# Mutating a nanobody against a Massilia acyl carrier protein

The target is an acyl carrier protein from Massilia.

Target sequence: MSIDTFIGHFAEALETGAGALTPQTVFKDLDNWDSLAALSVIAMIDEHYGASIGGADLEKARSLQDLHELVAQRRA

Starting nanobody, numbered sequentially like the target: QVQLVESGGGLVQAGGSLRLSCAASGSDISKFFVGWYRQAPGKQRELVAAISPDGETVYADSVKGRFTLSRDNAKNTVYLQMNSLKPEDTAVYYCNVLESEPYWGQGTQVTVSS

This is the structural model for those sequences.
């Protein structure tokens, strides 16, 4: 599954432009990263990938690439 | 460690309402991201609604405008108010903290008859 597709879904969840995001983006440094953003990302991953992730996972991941790899692991 | 118990399920006719409760013990529920999930027979479990520690909420598209999630910190309980229920809402409902390895209990059955 494509990281470009994942970034698109991530951008939609944050209501931000996908063109500003790269696999190397440290998502927790984004200006609009807050608790609602975290909830929206958790909900997006459940909806589009059928994977359960939580707050601890978001604390550990740094880049969008890291998060994408974590989601791939949880999908089985 | 926080322990959550679901209750409030039952049989209701379409168009009716139910309020589910998620009572916590062992820790303060307001410190956690808490979600309600549901699983219908033969379906994958899905997130229905979630609340953040500072009170922000999100909802699955299928329930927006019909379900409302709230938290009562004095009772250490999260509630899911379900209005305008449809037969498609029939499922076992679970509450859980949003953790990497959530612990799934028995849930509470909601059955909506036509």

All structures here are computed, and each mutation's effect is judged from the predicted interface rather than measured.

## F33→M + E56→R

In the starting binder, F33 of CDR1 lies against the target's helical residues S35, A38 and L39, while E56 of CDR2 rests on target L36. The double mutant is strongly favored by the calculation and becomes the best design so far.

M33 keeps the contact with target L39 and reaches I42. R56 still rests on L36 and adds a salt bridge to target D34. CDR3 also engages further: the backbone of binder E99 hydrogen-bonds to that of target G55 and A56, and binder E101 meets target R74. A flexible methionine may fit the hydrophobic patch better than a rigid ring, and arginine complements an aspartate that glutamate would repel. Both mutations are carried forward, and their individual shares cannot be separated.

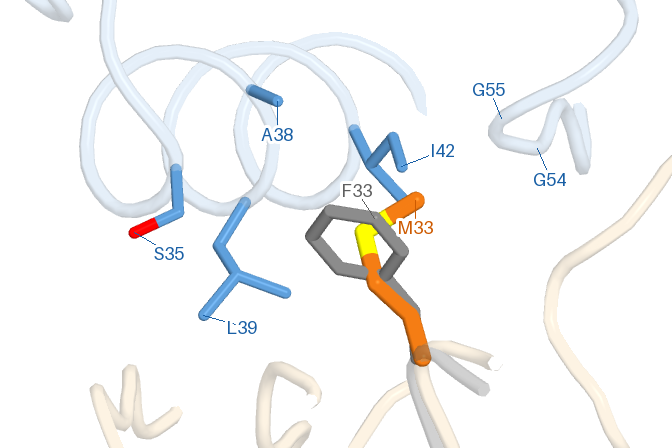
F33→M near target S35, A38, L39, I42, G54 and G55, with the old side chain in gray, the new one in orange and target residues in blue. Only one of the repeated predictions is pictured each time, with dashes for its possible hydrogen bonds; a bond that most other predictions lack is treated as absent in the text.

## E99→T

Binder E99, in CDR3, makes backbone hydrogen bonds to target G55 and A56 and sits against A56. The calculation strongly disfavors threonine here.

T99 only grazes target G54, G55 and A56. Further along the loop, binder E101 lets go of target R74, and binder P102 loses its contact with target S52. Although the lost hydrogen bonds belong to the backbone, the side chain probably helps set the loop shape that allows them.

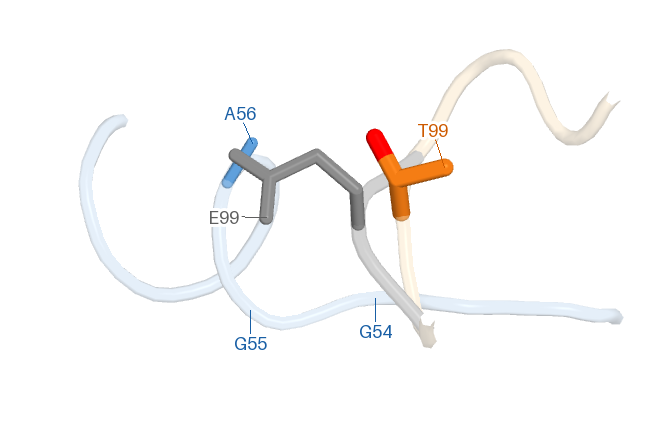
E99→T beside target G54, G55 and A56.

## A50→F

Binder A50, in CDR2, makes only glancing contact with target L39. Replacing it with phenylalanine is strongly disfavored.

The model cannot place this mutant on the target with confidence, so there are no new contacts to read. A larger hydrophobic group might seem a natural partner for leucine, but the space beside L39 may be too tight for a ring.

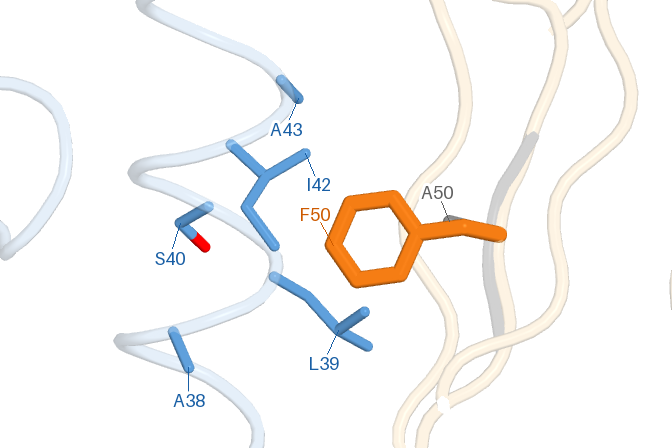
A50→F laid onto the earlier design's pose, with target A38, L39, S40, I42 and A43.

## E99→M

This mutant puts methionine in place of binder E99, whose backbone pairs with target G55 and A56. It is heavily disfavored by the calculation.

No reliable arrangement of the complex emerges. Methionine is unbranched and about as long as glutamate, so length alone appears insufficient. Together with the threonine result, this suggests that the carboxylate matters.

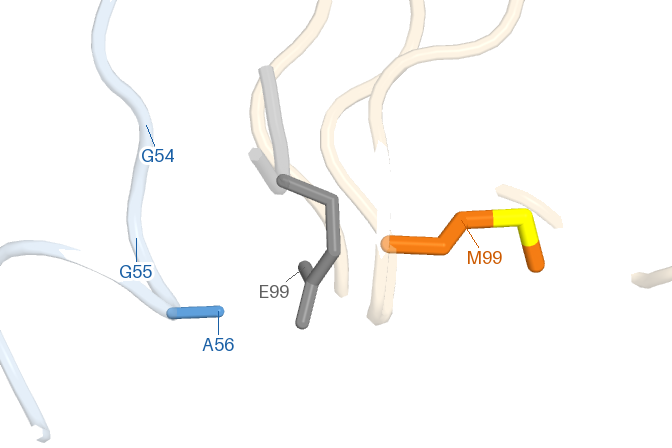
E99→M superimposed on the earlier design's pose, next to target G54, G55 and A56.

## S100→G

Binder S100, in CDR3, brushes target S52, I53, G54, D57 and R74 without firmly engaging any of them. The calculation strongly disfavors glycine in its place.

The binder no longer settles into a dependable pose. Such light contacts do not explain so large an effect, though serine may help shape the loop next to E99.

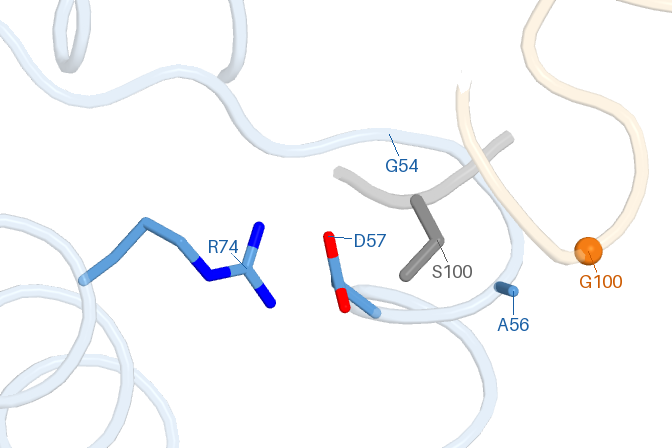
S100→G laid onto the earlier design's pose, with target G54, A56, D57 and R74.

## A50→M + I51→L

These neighboring CDR2 residues of the binder both lie at the edge of contact with target L39. Mutating them together is strongly disfavored.

The predicted placement is too uncertain to interpret. Like phenylalanine, methionine may be too large for position 50, but a contribution from I51→L cannot be excluded.

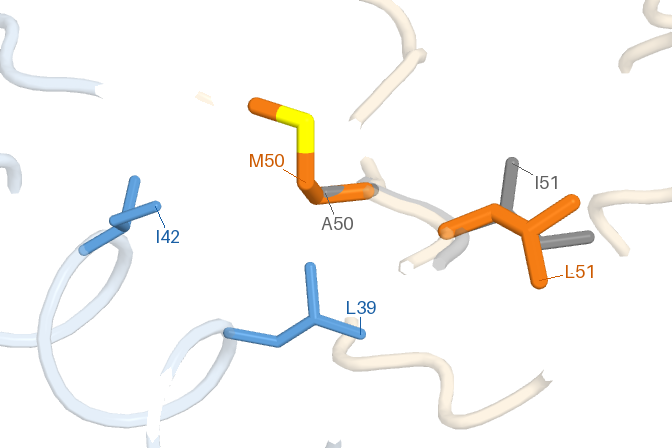
A50→M + I51→L on the earlier design's pose, near target L39 and I42.

## A50→Y + D54→S

In the binder's CDR2, A50 skims target L39 and D54 hydrogen-bonds to target S35. The calculation disfavors this pair by a wide margin.

The model finds no convincing way to dock the mutant. Tyrosine fits the pattern of crowding at position 50, and serine may be a poorer partner for S35 than aspartate. Either could be responsible.

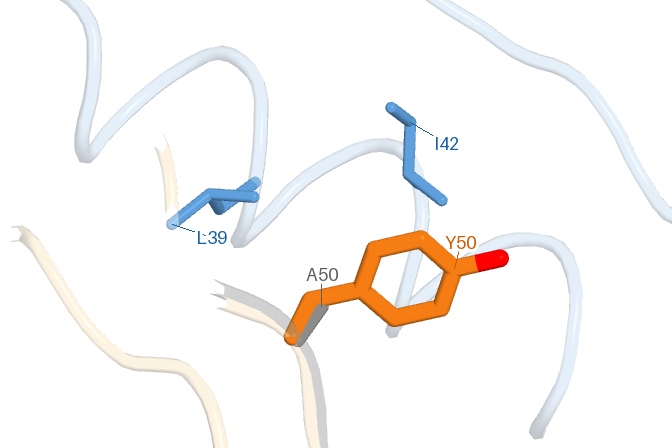
A50→Y, from the double mutant laid onto the earlier design's pose, with target L39 and I42.

## E99→D

Aspartate keeps the charge of binder E99 but shortens the side chain that sits against target A56, where the backbone bonds to G55 and A56. The mutant is disfavored, though less severely than those with threonine or methionine.

D99 retains the backbone bond to A56 but not the one to G55, and binder E101 and P102 lose target R74 and S52. New CDR2 contacts, binder A50 with target L39 and binder S52 with target S35, do not make up for this. Charge seems to preserve part of the CDR3 arrangement, while the whole of it may also need glutamate's length.

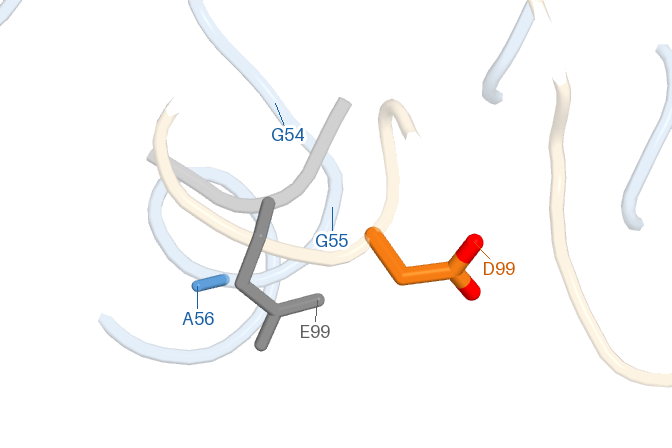
E99→D beside target G54, G55 and A56.

## M33→V

Binder M33 lies across target L39 and I42. Valine at this position is strongly disfavored by the calculation.

The mutant yields no trustworthy pose. Valine is hydrophobic but short, and it probably cannot reach the surface that the longer methionine and phenylalanine both touch.

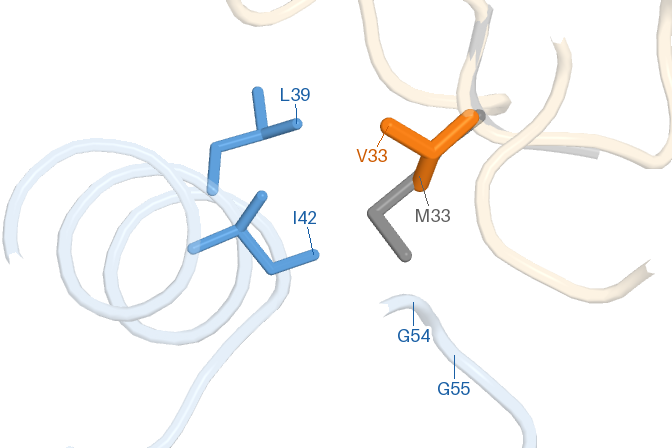
M33→V laid onto the earlier design's pose, with target L39, I42, G54 and G55.

## K31→G

Binder K31, in CDR1, has no lasting contact with the target. The calculation favors glycine here, so this mutant becomes the best design so far, carrying G31 forward with M33 and R56.

G31 makes no consistent contact either, but binder E99 gains a backbone hydrogen bond to target D57. The effect is apparently indirect. Glycine may let CDR1 relax so that CDR3 seats better, although the contacts do not establish a mechanism.

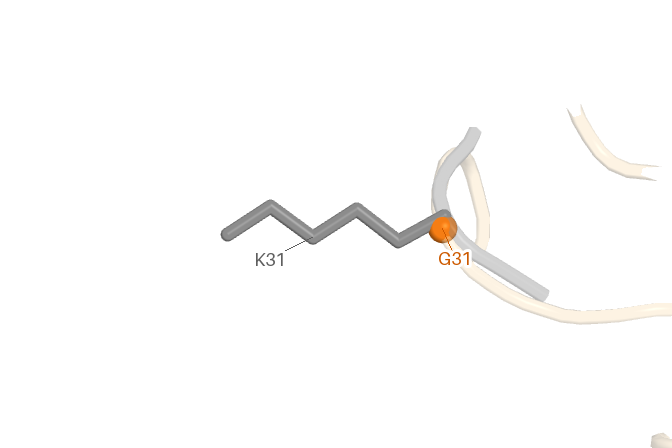
K31→G, with no target residue close enough to be drawn.

## E101→G

Binder E101, in CDR3, lies against target R74. Removing its side chain is strongly disfavored.

G101 has no stable contact with the target, and binder E99 loses both its packing against target A56 and its backbone bond to D57. The glutamate, whose charge suits a neighboring arginine, probably steadies this part of the loop. Glycine's extra flexibility may add to the loss.

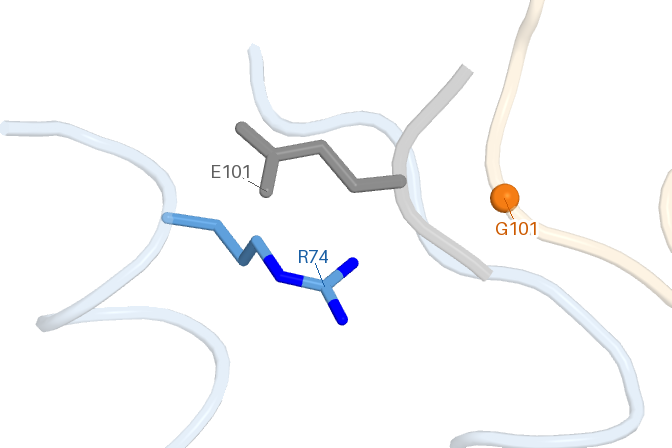
E101→G near target R74.

## P102→G

Binder P102 rests against S52 in a target loop. This mutant is disfavored by the calculation.

G102 falls out of contact, and binder E99 loses its backbone bonds to target G55 and A56 along with its packing on A56. Proline restricts the backbone, so it likely helps hold CDR3 in register with the target.

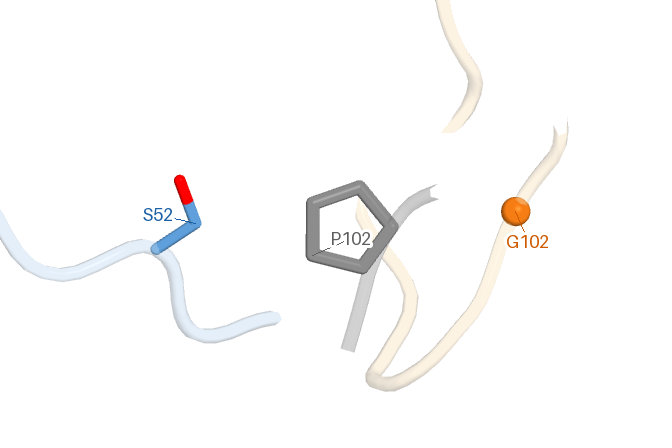
P102→G near target S52.

## E99→T with G31 present

In the best design so far, binder E99 sits against target A56 and makes backbone hydrogen bonds to G55, A56 and D57. Threonine is strongly disfavored in this setting too.

T99 merely brushes target G54 and D57, and binder E101 and P102 again part from target R74 and S52. Whatever G31 contributes, it does not appear to relieve the need for glutamate.

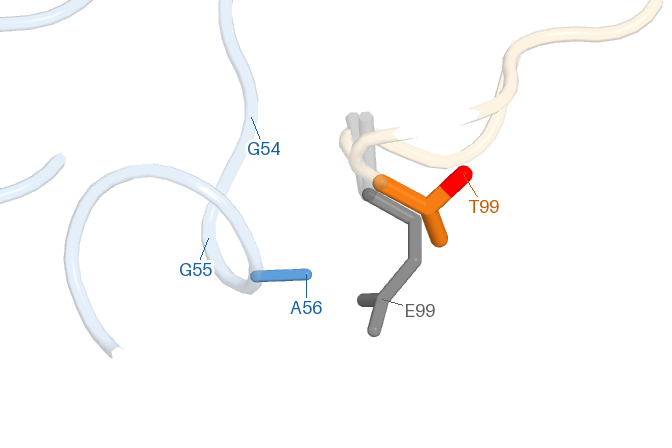
E99→T in the G31 background, with target G54, G55 and A56.

## S52→D + E99→T

The binder's S52, in CDR2, lies against target L39, while its E99 pairs with the backbone of target G55, A56 and D57. The calculation strongly disfavors the combination.

D52 keeps the L39 contact and both touches and hydrogen-bonds to target S35. Binder R56 also bonds to S35 and binder A50 closes on L39, but binder D54 loses its S35 bond. T99 only skims target I53, G54 and D57, and the contacts of binder E101 and P102 disappear. E99→T produces a similar loss alone, so this mutant says little about the merit of D52, except that it does not rescue CDR3.

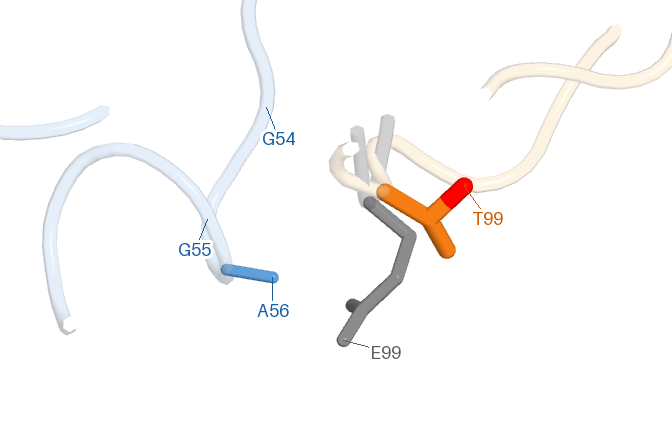
E99→T, from the double mutant, beside target G54, G55 and A56.

## D54→A + S100→R

Binder D54 hydrogen-bonds to target S35, and binder S100 lightly touches target S52, G54, A56, D57 and R74. This mutant is heavily disfavored.

Its position on the target is left unresolved. An alanine side chain cannot make the S35 bond, and arginine brings bulk and positive charge close to target R74. As with glycine, replacing S100 may also disturb the loop's shape. Neither mutation is isolated here.

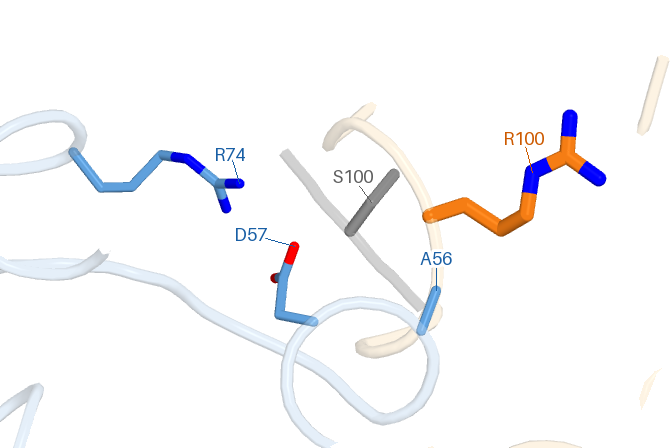
S100→R, from the double mutant laid onto the earlier design's pose, with target A56, D57 and R74.

## P53→D + E101→G

Binder P53, in CDR2, has no persistent target contact, whereas binder E101 meets target R74. The calculation disfavors the pair by a large margin.

D53 grazes target S35 and G101 is out of contact. Binder A50 gains target L39, but binder M33 loses I42, binder D54 loses its bond to S35, and binder E99 loses its bond to G55. E101→G is already costly alone, though the different pattern of losses hints that P53→D also shifts the binder.

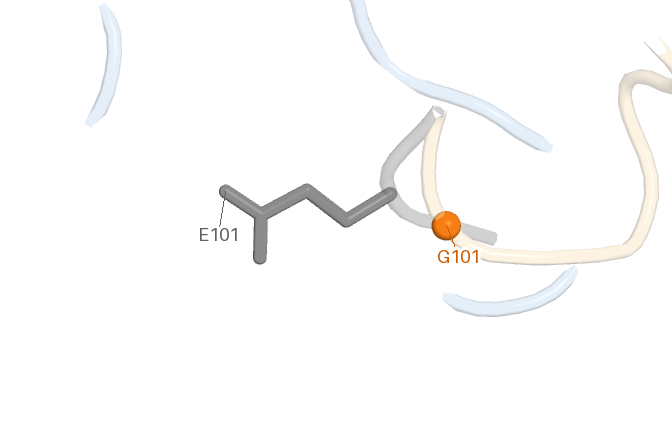
E101→G, with the old binder laid onto the new pose and no target residue close enough to be drawn.

## P53→D + S100→Y

Binder P53 stays clear of the target, and binder S100 sits loosely by target S52, G54, A56, D57 and R74. Changing both is strongly disfavored by the calculation.

D53 hydrogen-bonds to target S35, while Y100 finds no steady partner. Once more, binder A50 gains target L39 as binder M33, D54 and E99 lose target I42, S35 and G55, respectively. The repeated pattern suggests that removing the proline reshapes CDR2, but P53→D is never tested alone and tyrosine may contribute.

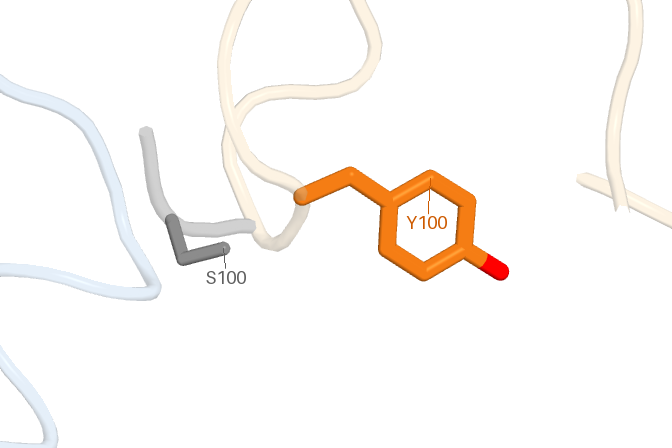
S100→Y, with the old binder laid onto the new pose and no target residue near enough to be drawn.

## The resulting design

The best design overall carries K31→G + F33→M + E56→R. The calculation strongly favors it over the start, and its predicted interface is moderately confident.

Final sequence: QVQLVESGGGLVQAGGSLRLSCAASGSDISGFMVGWYRQAPGKQRELVAAISPDGRTVYADSVKGRFTLSRDNAKNTVYLQMNSLKPEDTAVYYCNVLESEPYWGQGTQVTVSS

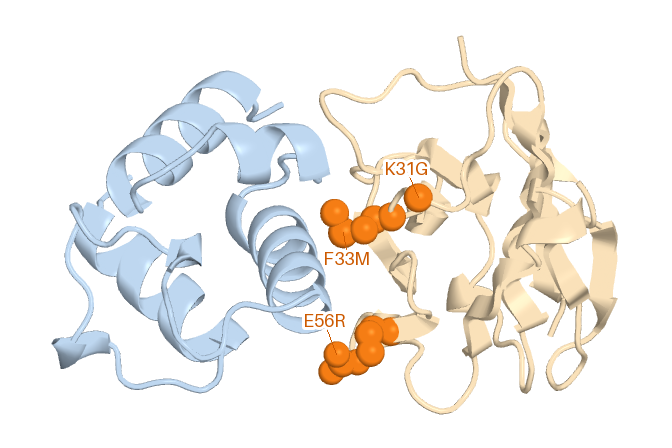
The whole final complex, with the target in pale blue, the binder in pale orange and side chains that differ from the start as orange spheres.

## What the predictions favor against this target

The predictions favor hydrophobic cover for target L39 and I42. Binder M33 spans both, with binder S52 and V58 on L39 and L98 on I42. Framework L47 extends the interface to target A43 and D46, making a backbone hydrogen bond to D46, although L47, V58 and L98 are never varied. Position 33 appears to need a long side chain, and position 50 a small one.

At the polar edge of this patch, the favored design pairs binder R56 with target D34 and L36, and binder D54 with target S35. Neither is tested in isolation, and mutants with new hydrogen bonds to S35 are still disfavored when other contacts give way.

The clearest preference is for a CDR3 shaped to pair with the backbone of target G55, A56 and D57, through binder L98 and E99. That arrangement is best supported by glutamate at 99, serine at 100, glutamate at 101 against target R74, and proline at 102 against target S52. Glycine is favored at binder position 31, away from the interface.

The predictions argue against bulk at binder position 50, valine at 33, even the conservative aspartate at 99, and glycine at 100, 101 or 102. More tentatively, they favor leaving binder P53 and D54 in place.